# Refining a minibinder against a TIGR03757 family protein

The target is a TIGR03757 family integrating conjugative element protein from Halieaceae.

Target sequence: MSPGAYVMRSALFFLLYIHTLAAQAAEGTVWVFTADRLPPLQHVDQADRLFVLDHADNALRRLSFPHPGSEAAARDKALLIIQSPRGQAAIARMRQSAEATTVAWMHGIEKLPAILVDEQYVVYGVFDVAAAVDQIARYRDAR

Starting binder sequence: SSEDLEEVKEFLQEPYSEKIEKNSKKFGDNFVEIAPVKPRKISEEKLKELAKAVKEGRKEGKSDEEILEELEEIAK

The two are predicted to dock like this:
């Protein structure tokens, strides 16, 4: 597969997301970046936005099924899954994962878990959102 | 600027979720880190301009290569 084809496929998801996200001012905000594979965070209810980066991986695995005997049977099975509530939920998770990854990239999030305050200060490696907000507040006061 | 487009190309060539995963593997051995973020240099306005060019190029039936050439011109 050529590099140009790979770039354009990824660029489509990325650019479609950016086109729809515009126009939100976010003051006094707490954004949490995590993954389903990580331990649960505490006090996540204090987050204004939650970004889960590995939803796409889980969604693809949950849609797996035994190989049908023919190409026509595979197509018919895929259509049934896509139309099901489970299939629709998986598609939504894939969209959310692409959004989460793009937001993380734009804001320079490099590791998980990450707690970002006011789109300016990040703490890594803290699993309690309330504690992270307090730590960032103390960090800012010392500056 | 062409620097802005290079940031986007780099993002698309290496899946950022894999880069984050590599960095995070050291997390069980790492200490808590607090820092100001280093946001990408490309502006939201420039990203919207690039997105608009892709959307319009697809609507006009342009090839992927033609669209990429236009993105490079926009980024100049």
């Amino acid at each position: 597969m050529s590099p140009g084809a790979y770039v354009m496929r990824s660029a489509l998801f990325f650019l479609l997301y950016i086109h729809t996200l515009a126009a939100q001012a976010a003051e006094g905000t707490v954004w949490v970046f995590t993954a389903d594979r990580l331990p649960p965070l505490q006090h996540v209810d204090q987050a204004d936005r939650l970004f889960v980066l590995d939803h796409a991986d889980n969604a693809l695995r949950r849609l797996s099924f035994p190989h049908p005997g023919s190409e026509a049977a595979a197509r018919d099975k895929a259509l049934l899954i896509i139309q099901s509530p489970r299939g629709q939920a998986a598609i939504a998770r894939m969209r959310q994962s692409a959004e989460a990854t793009t937001v993380a990239w734009m804001h320079g999030i490099e590791k998980l878990p990450a707690i970002l305050v006011d789109e300016q200060y990040v703490v890594y490696g803290v699993f309690d959102v309330a504690a992270a907000v307090d730590q960032i507040a103390r960090y800012r006061d010392a500056r | 600027s062409s620097e802005d487009l290079e940031e986007v190309k780099e993002f698309l060539q290496e899946p950022y979720s894999e880069k984050i995963e590599k960095n995070s593997k050291k997390f069980g051995d790492n200490f808590v880190e607090i820092a100001p973020v280093k946001p990408r240099k490309i502006s939201e306005e420039k990203l919207k301009e690039l997105a608009k060019a892709v959307k319009e190029g697809r609507k006009e039936g342009k090839s992927d290569e033609e669209i990429l050439e236009e993105l490079e011109e926009i980024a100049k």

All structures and binding effects described here are predicted by computer, not measured in a lab.

Round 1. Once phenylalanine is introduced in place of Ile34, the binder is predicted to become weaker, so the starting design remains the current lead. On the binder's strand, isoleucine rests against the target's Val123, Gln135 and Tyr139. The ring trades Tyr139 for Ile136, and the binder's Pro36 loses its packing, suggesting that the added bulk unsettles the strand.

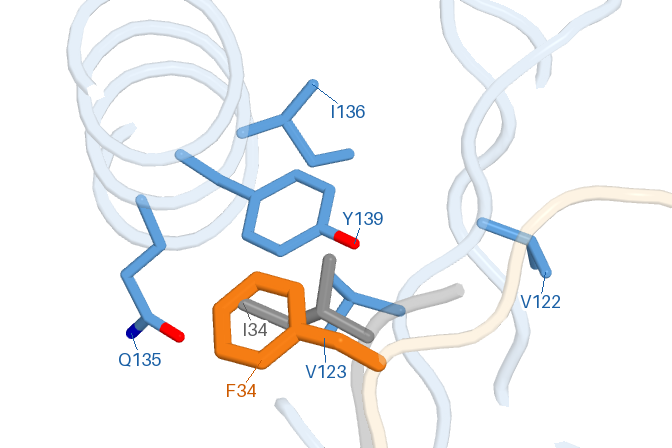
Phenylalanine (orange) in place of Ile34 (gray), with target residues including Val123, Gln135 and Tyr139 in blue. In every panel, a dashed line is a polar contact in that particular model; some don't hold up in repeat predictions, and the text doesn't count them.

Round 2. Introducing methionine in place of Lys9 greatly raises predicted affinity, and this design becomes the current lead. Lysine, on the first helix, has no stable partner, whereas methionine lies against the target's Glu99. The binder also shifts: its Phe11 loses contact, its Leu12 meets target Thr102 and Trp105, and its Gln13 hydrogen-bonds to target Ser97. A hydrophobic side chain may favor this new seating.

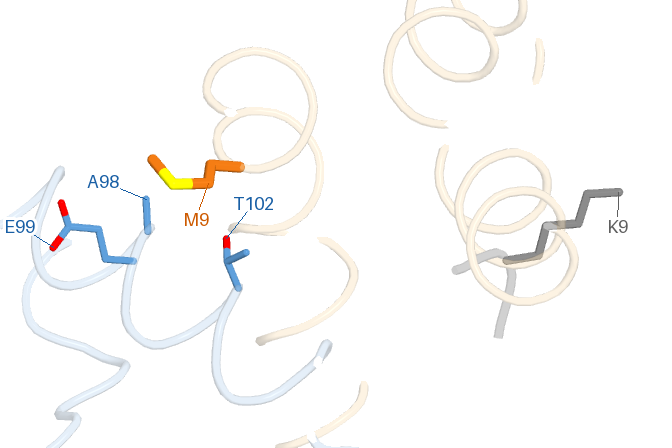
Methionine in place of Lys9 near target Ala98, Glu99 and Thr102, with the old binder overlaid on the new pose.

Round 3. Alanine in place of Leu71 likely makes the binder neither tighter nor looser than the current lead, which stays. Shortening this third-helix side chain removes most of its contact with the target's Trp105, so that contact seems dispensable.

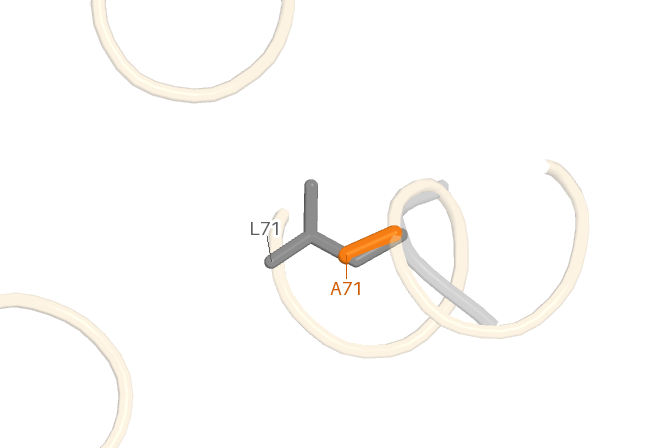
Alanine in place of Leu71, with the old binder overlaid on the new pose.

Round 4. Once arginine stands in place of Tyr16, modelled binding is about the same, and the change is dropped. From the first helix, arginine still touches the target's Thr101 and Trp105 and hydrogen-bonds to the Ile109 backbone, though it misses Ala104. Its long stem and polar tip apparently cover much of tyrosine's role.

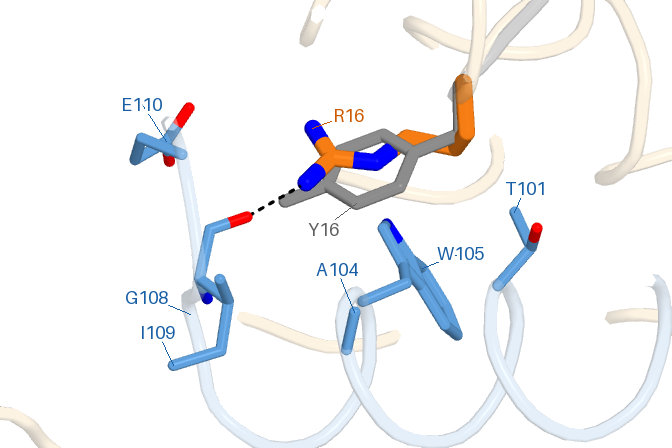
Arginine in place of Tyr16, with target Thr101, Ala104, Trp105 and Ile109.

Round 5. Introducing glutamate in place of Ala75 lowers computed affinity, so alanine stays. This third-helix alanine sits against the target's Trp105, while glutamate finds no lasting partner, and the binder's Met9, Gln13 and Leu50 lose contacts too. A charged group is probably a poor neighbor for that aromatic ring.

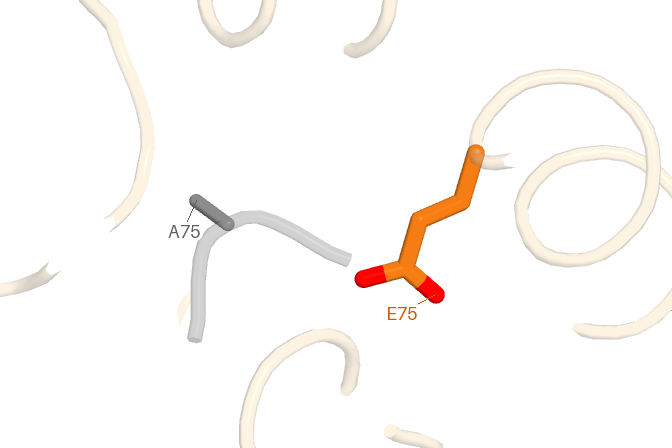
Glutamate in place of Ala75, with the old binder overlaid on the new pose.

Round 6. Tryptophan in place of Glu33 likely leaves the binder about as tight as the current lead, and is not kept. The strand retains its backbone hydrogen bond and packing with the target's Tyr124. A salt bridge to target Lys111 gives way to packing against that lysine, seemingly an even trade.

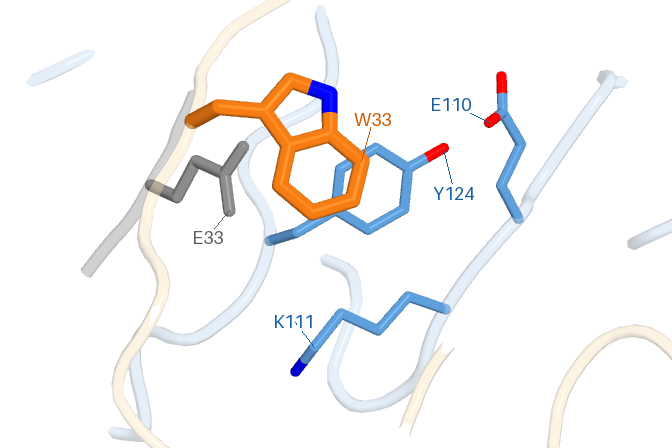
Tryptophan in place of Glu33, with target Glu110, Lys111 and Tyr124.

Round 7. Once asparagine is introduced in place of Met9, the predicted binding becomes far weaker, and methionine stays. Asparagine leaves the target's Glu99 and only grazes Val7 and Ala11. Together with the lysine result, this suggests that position 9 needs a substantial nonpolar side chain.

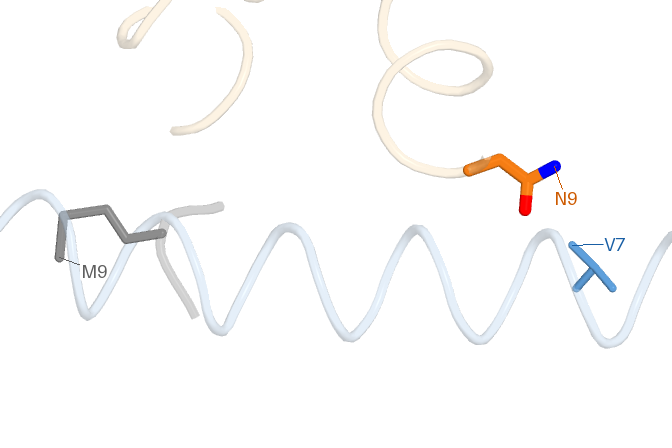
Asparagine in place of Met9 near target Val7, with the old binder overlaid on the new pose.

Round 8. Introducing glutamate in place of Pro36 raises expected affinity, and the change joins Met9 in the current lead. Proline touches only the target's Tyr121. Glutamate keeps that contact, adds packing and a hydrogen bond with target Tyr139, and forms a salt bridge with target Arg143. These gains plausibly outweigh the binder's Val37 parting from target Val122.

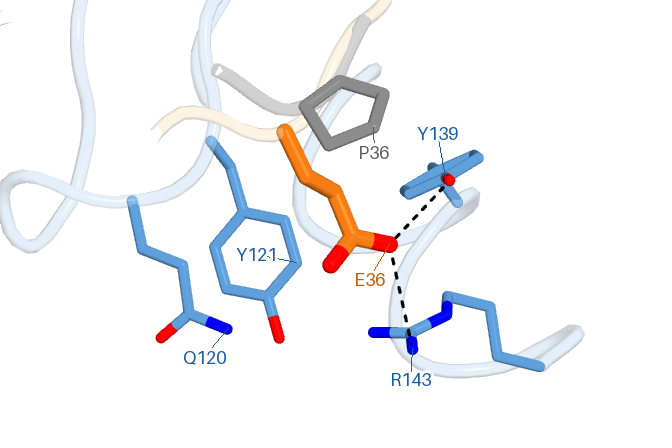
Glutamate in place of Pro36, with target Tyr121, Tyr139 and Arg143.

Round 9. Aspartate in place of Asn23 likely makes the binder neither tighter nor looser, so the current lead stands. Asparagine, on the first helix, hydrogen-bonds to the backbone of the target's Glu110. Aspartate has no side-chain hydrogen to donate and merely brushes Glu110 and Lys111, implying that the bond contributes little.

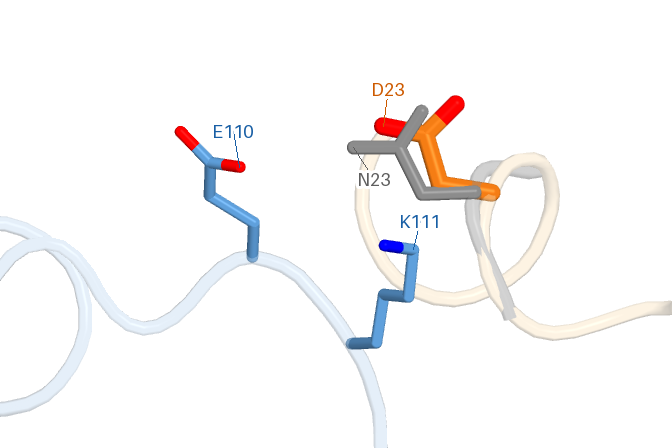
Aspartate in place of Asn23, with target Glu110 and Lys111.

Round 10. Once glycine sits in place of Ile20, the binder is predicted to be far weaker, and the change is discarded. Isoleucine nestles against the target's Glu110, Lys111 and Leu112. The variant cannot be placed reliably, so its contacts are unknown, but glycine presumably removes that packing and may destabilize the first helix.

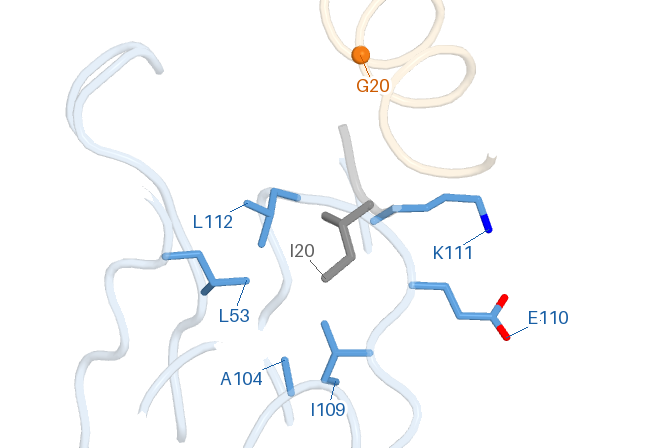
Glycine in place of Ile20, overlaid on the earlier pose, with target Glu110, Lys111 and Leu112.

Round 11. Introducing valine in place of Ala35 keeps modelled affinity about level, and alanine is retained. Both make the strand's backbone hydrogen bond to the target's Val122. Valine adds contact with target Tyr124, but the binder's Glu36 stops packing against target Tyr139, perhaps cancelling the gain.

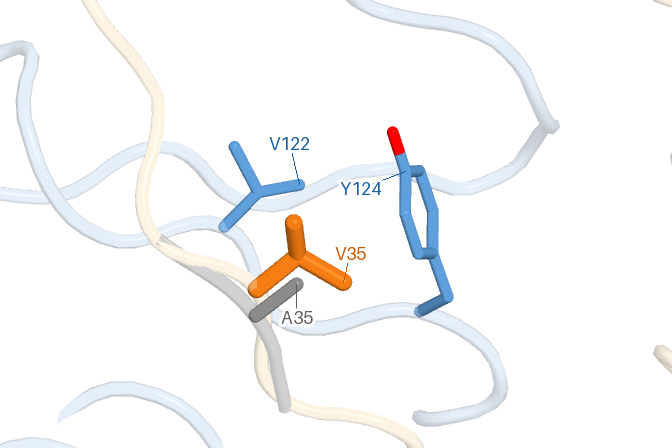
Valine in place of Ala35, with target Val122 and Tyr124.

Round 12. Phenylalanine in place of Met9 likely makes the binder no tighter or looser than the current lead, which keeps methionine. Where methionine touches the target's Ala98 and Glu99, the ring reaches Thr102, Trp105 and Met106. Hydrophobic bulk along this target helix seems to matter more than the exact partners.

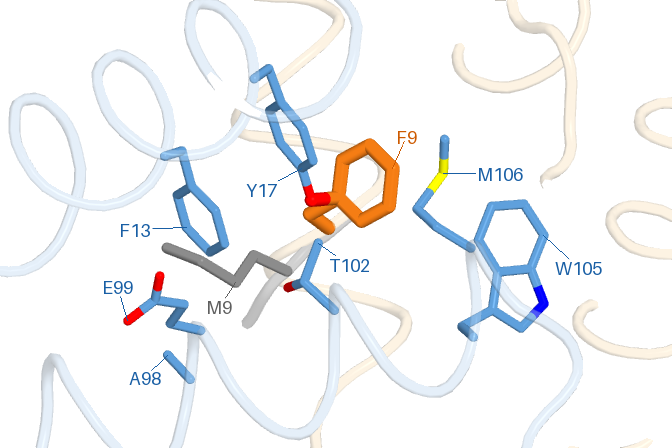
Phenylalanine in place of Met9, with target Ala98, Glu99, Thr102, Trp105 and Met106.

Round 13. Once aspartate is introduced in place of Gln13, computed binding hardly moves, and the change is set aside. Both residues hydrogen-bond to the target's Ser97 and lean on Ala98 from the first helix. Aspartate's extra bond to target Thr101 brings no evident benefit.

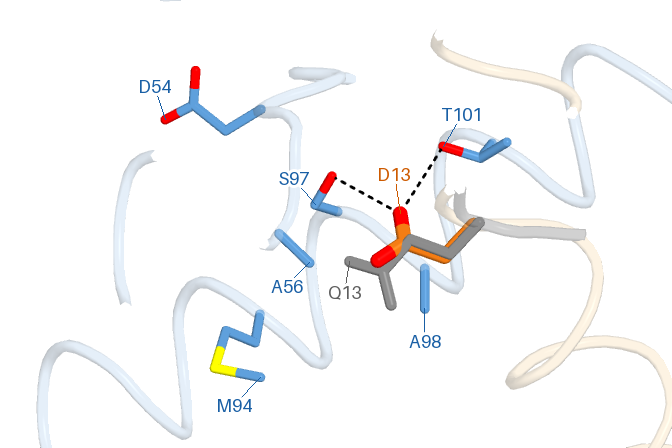
Aspartate in place of Gln13, with target Ser97, Ala98 and Thr101.

Round 14. Introducing leucine in place of Phe27 roughly preserves predicted affinity, leaving the current lead as it is. Either side chain reaches from the first helix to the target's Lys111, so an aromatic ring appears unnecessary for this packing.

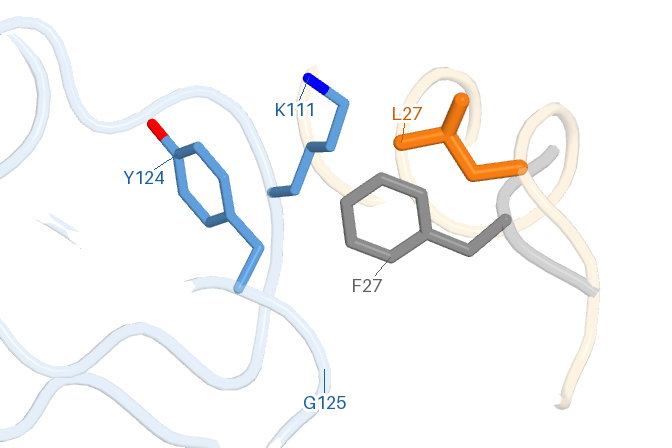
Leucine in place of Phe27, with target Lys111, Tyr124 and Gly125.

Round 15. Tyrosine in place of Asn23 likely makes the binder looser than the current lead, and is rejected. It loses the hydrogen bond to the target's Glu110 backbone and only skims Glu110 and Lys111. Aspartate loses that bond harmlessly, so bulk may be the problem. The binder's Gln13 also releases target Ser97, but its Tyr16 gains hydrogen bonds, leaving the contacts inconclusive.

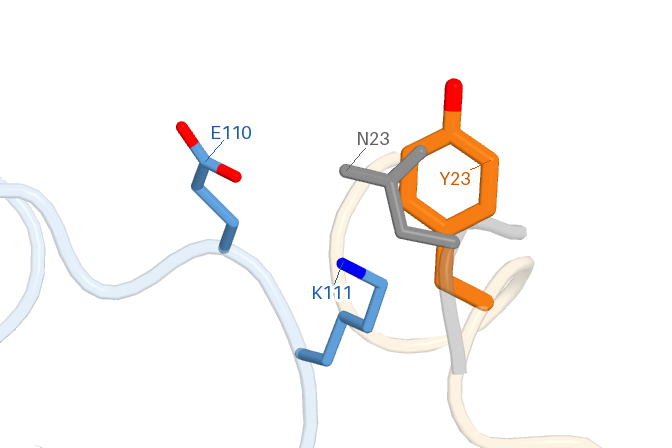
Tyrosine in place of Asn23, with target Glu110 and Lys111.

Round 16. Once lysine is introduced in place of Ser24, the binder is expected to be much weaker, so serine stays. Serine hydrogen-bonds from the first helix to the backbone of the target's Leu112, while lysine only rests against that residue. The binder's Ser17 and Glu36 lose contacts as well, suggesting that this spot suits a small polar group.

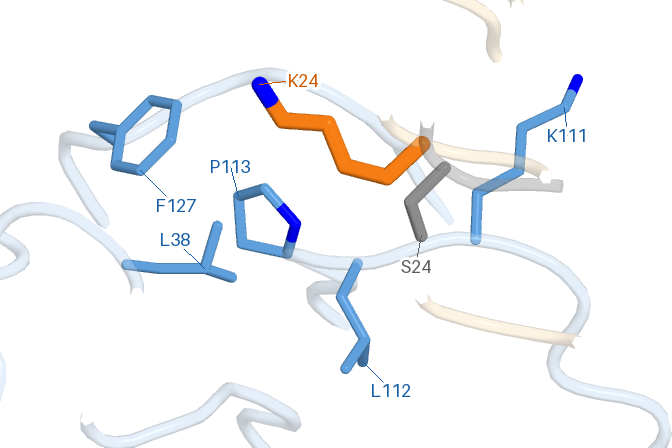
Lysine in place of Ser24, with target Lys111, Leu112 and Pro113.

Round 17. Introducing asparagine in place of Lys38 leaves computed affinity much the same, and lysine remains. Both side chains at this loop position scarcely reach the target's Met106, so there is probably little to gain or lose.

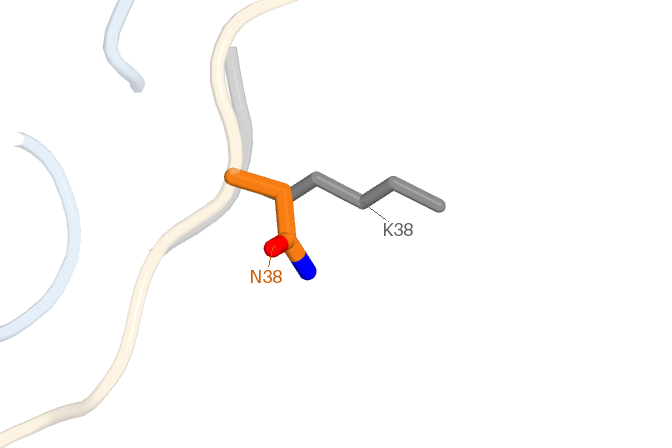
Asparagine in place of the binder's Lys38.

Round 18. Leucine in place of Glu6 likely makes the binder neither tighter nor looser, and is not carried forward. The first helix gives up a salt bridge with the target's Arg95, and new hydrophobic contact with target Val7 and Ala11 may compensate.

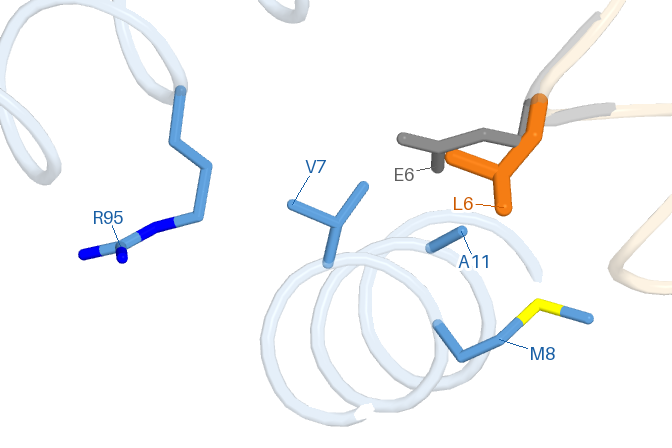
Leucine in place of Glu6, with target Val7, Ala11 and Arg95.

Round 19. Once isoleucine stands in place of Tyr16, predicted binding is about unchanged, and the current lead holds. Isoleucine loses the target's Ala104 and the hydrogen bond to Ile109 but still meets Thr101 and Trp105. Tyrosine, arginine and isoleucine all share that packing, which may be this position's main job.

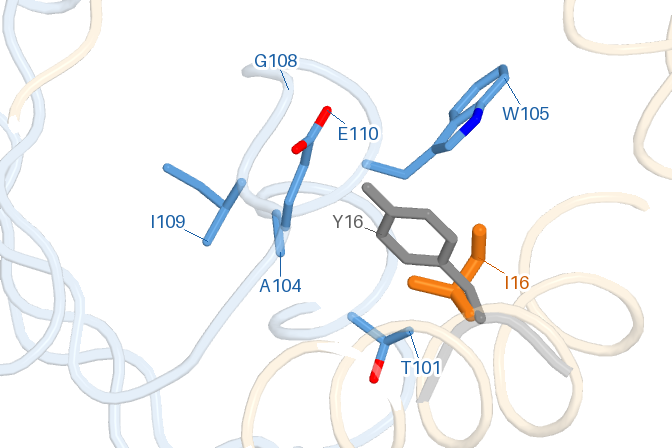
Isoleucine in place of Tyr16, with target Thr101, Ala104, Trp105 and Ile109.

The best design comes from round 8, with methionine in place of Lys9 and glutamate in place of Pro36. It is predicted to bind far better than the starting design, and its interface is modelled with confidence.

Final binder sequence: SSEDLEEVMEFLQEPYSEKIEKNSKKFGDNFVEIAEVKPRKISEEKLKELAKAVKEGRKEGKSDEEILEELEEIAK

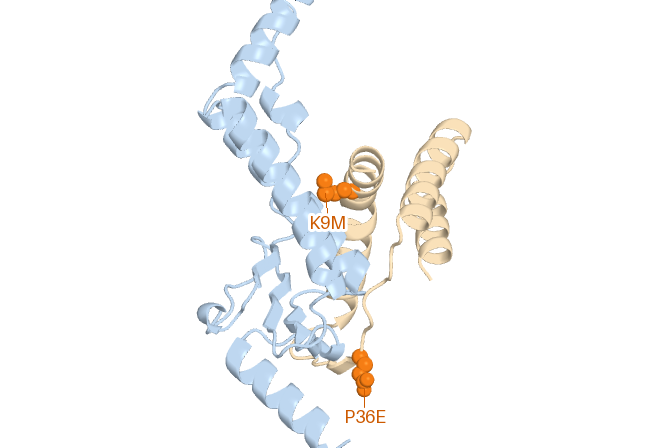
The final complex, with the target pale blue, the binder pale orange, and the binder's Met9 and Glu36 side chains as orange spheres.

The predictions favor a binder that holds this target mainly through its first helix and its strand. On the helix, they favor a sizeable hydrophobic residue at position 9, methionine or phenylalanine over lysine or asparagine. Against the target's loop from Glu110 to Leu112, they favor isoleucine's packing at position 20 and serine's hydrogen bond at 24. On the strand, which pairs with the target's backbone at Val122 and Tyr124, they favor isoleucine at 34 and glutamate at 36, within reach of target Tyr139 and Arg143.

Binder positions 6, 13, 16, 27, 33, 35, 38 and 71 tolerate the substitutions tried. Besides polar residues at 9, the predictions argue most strongly against glycine at 20 and lysine at 24, and also against aromatic bulk at 23 or 34 and glutamate at 75, beside the target's Trp105.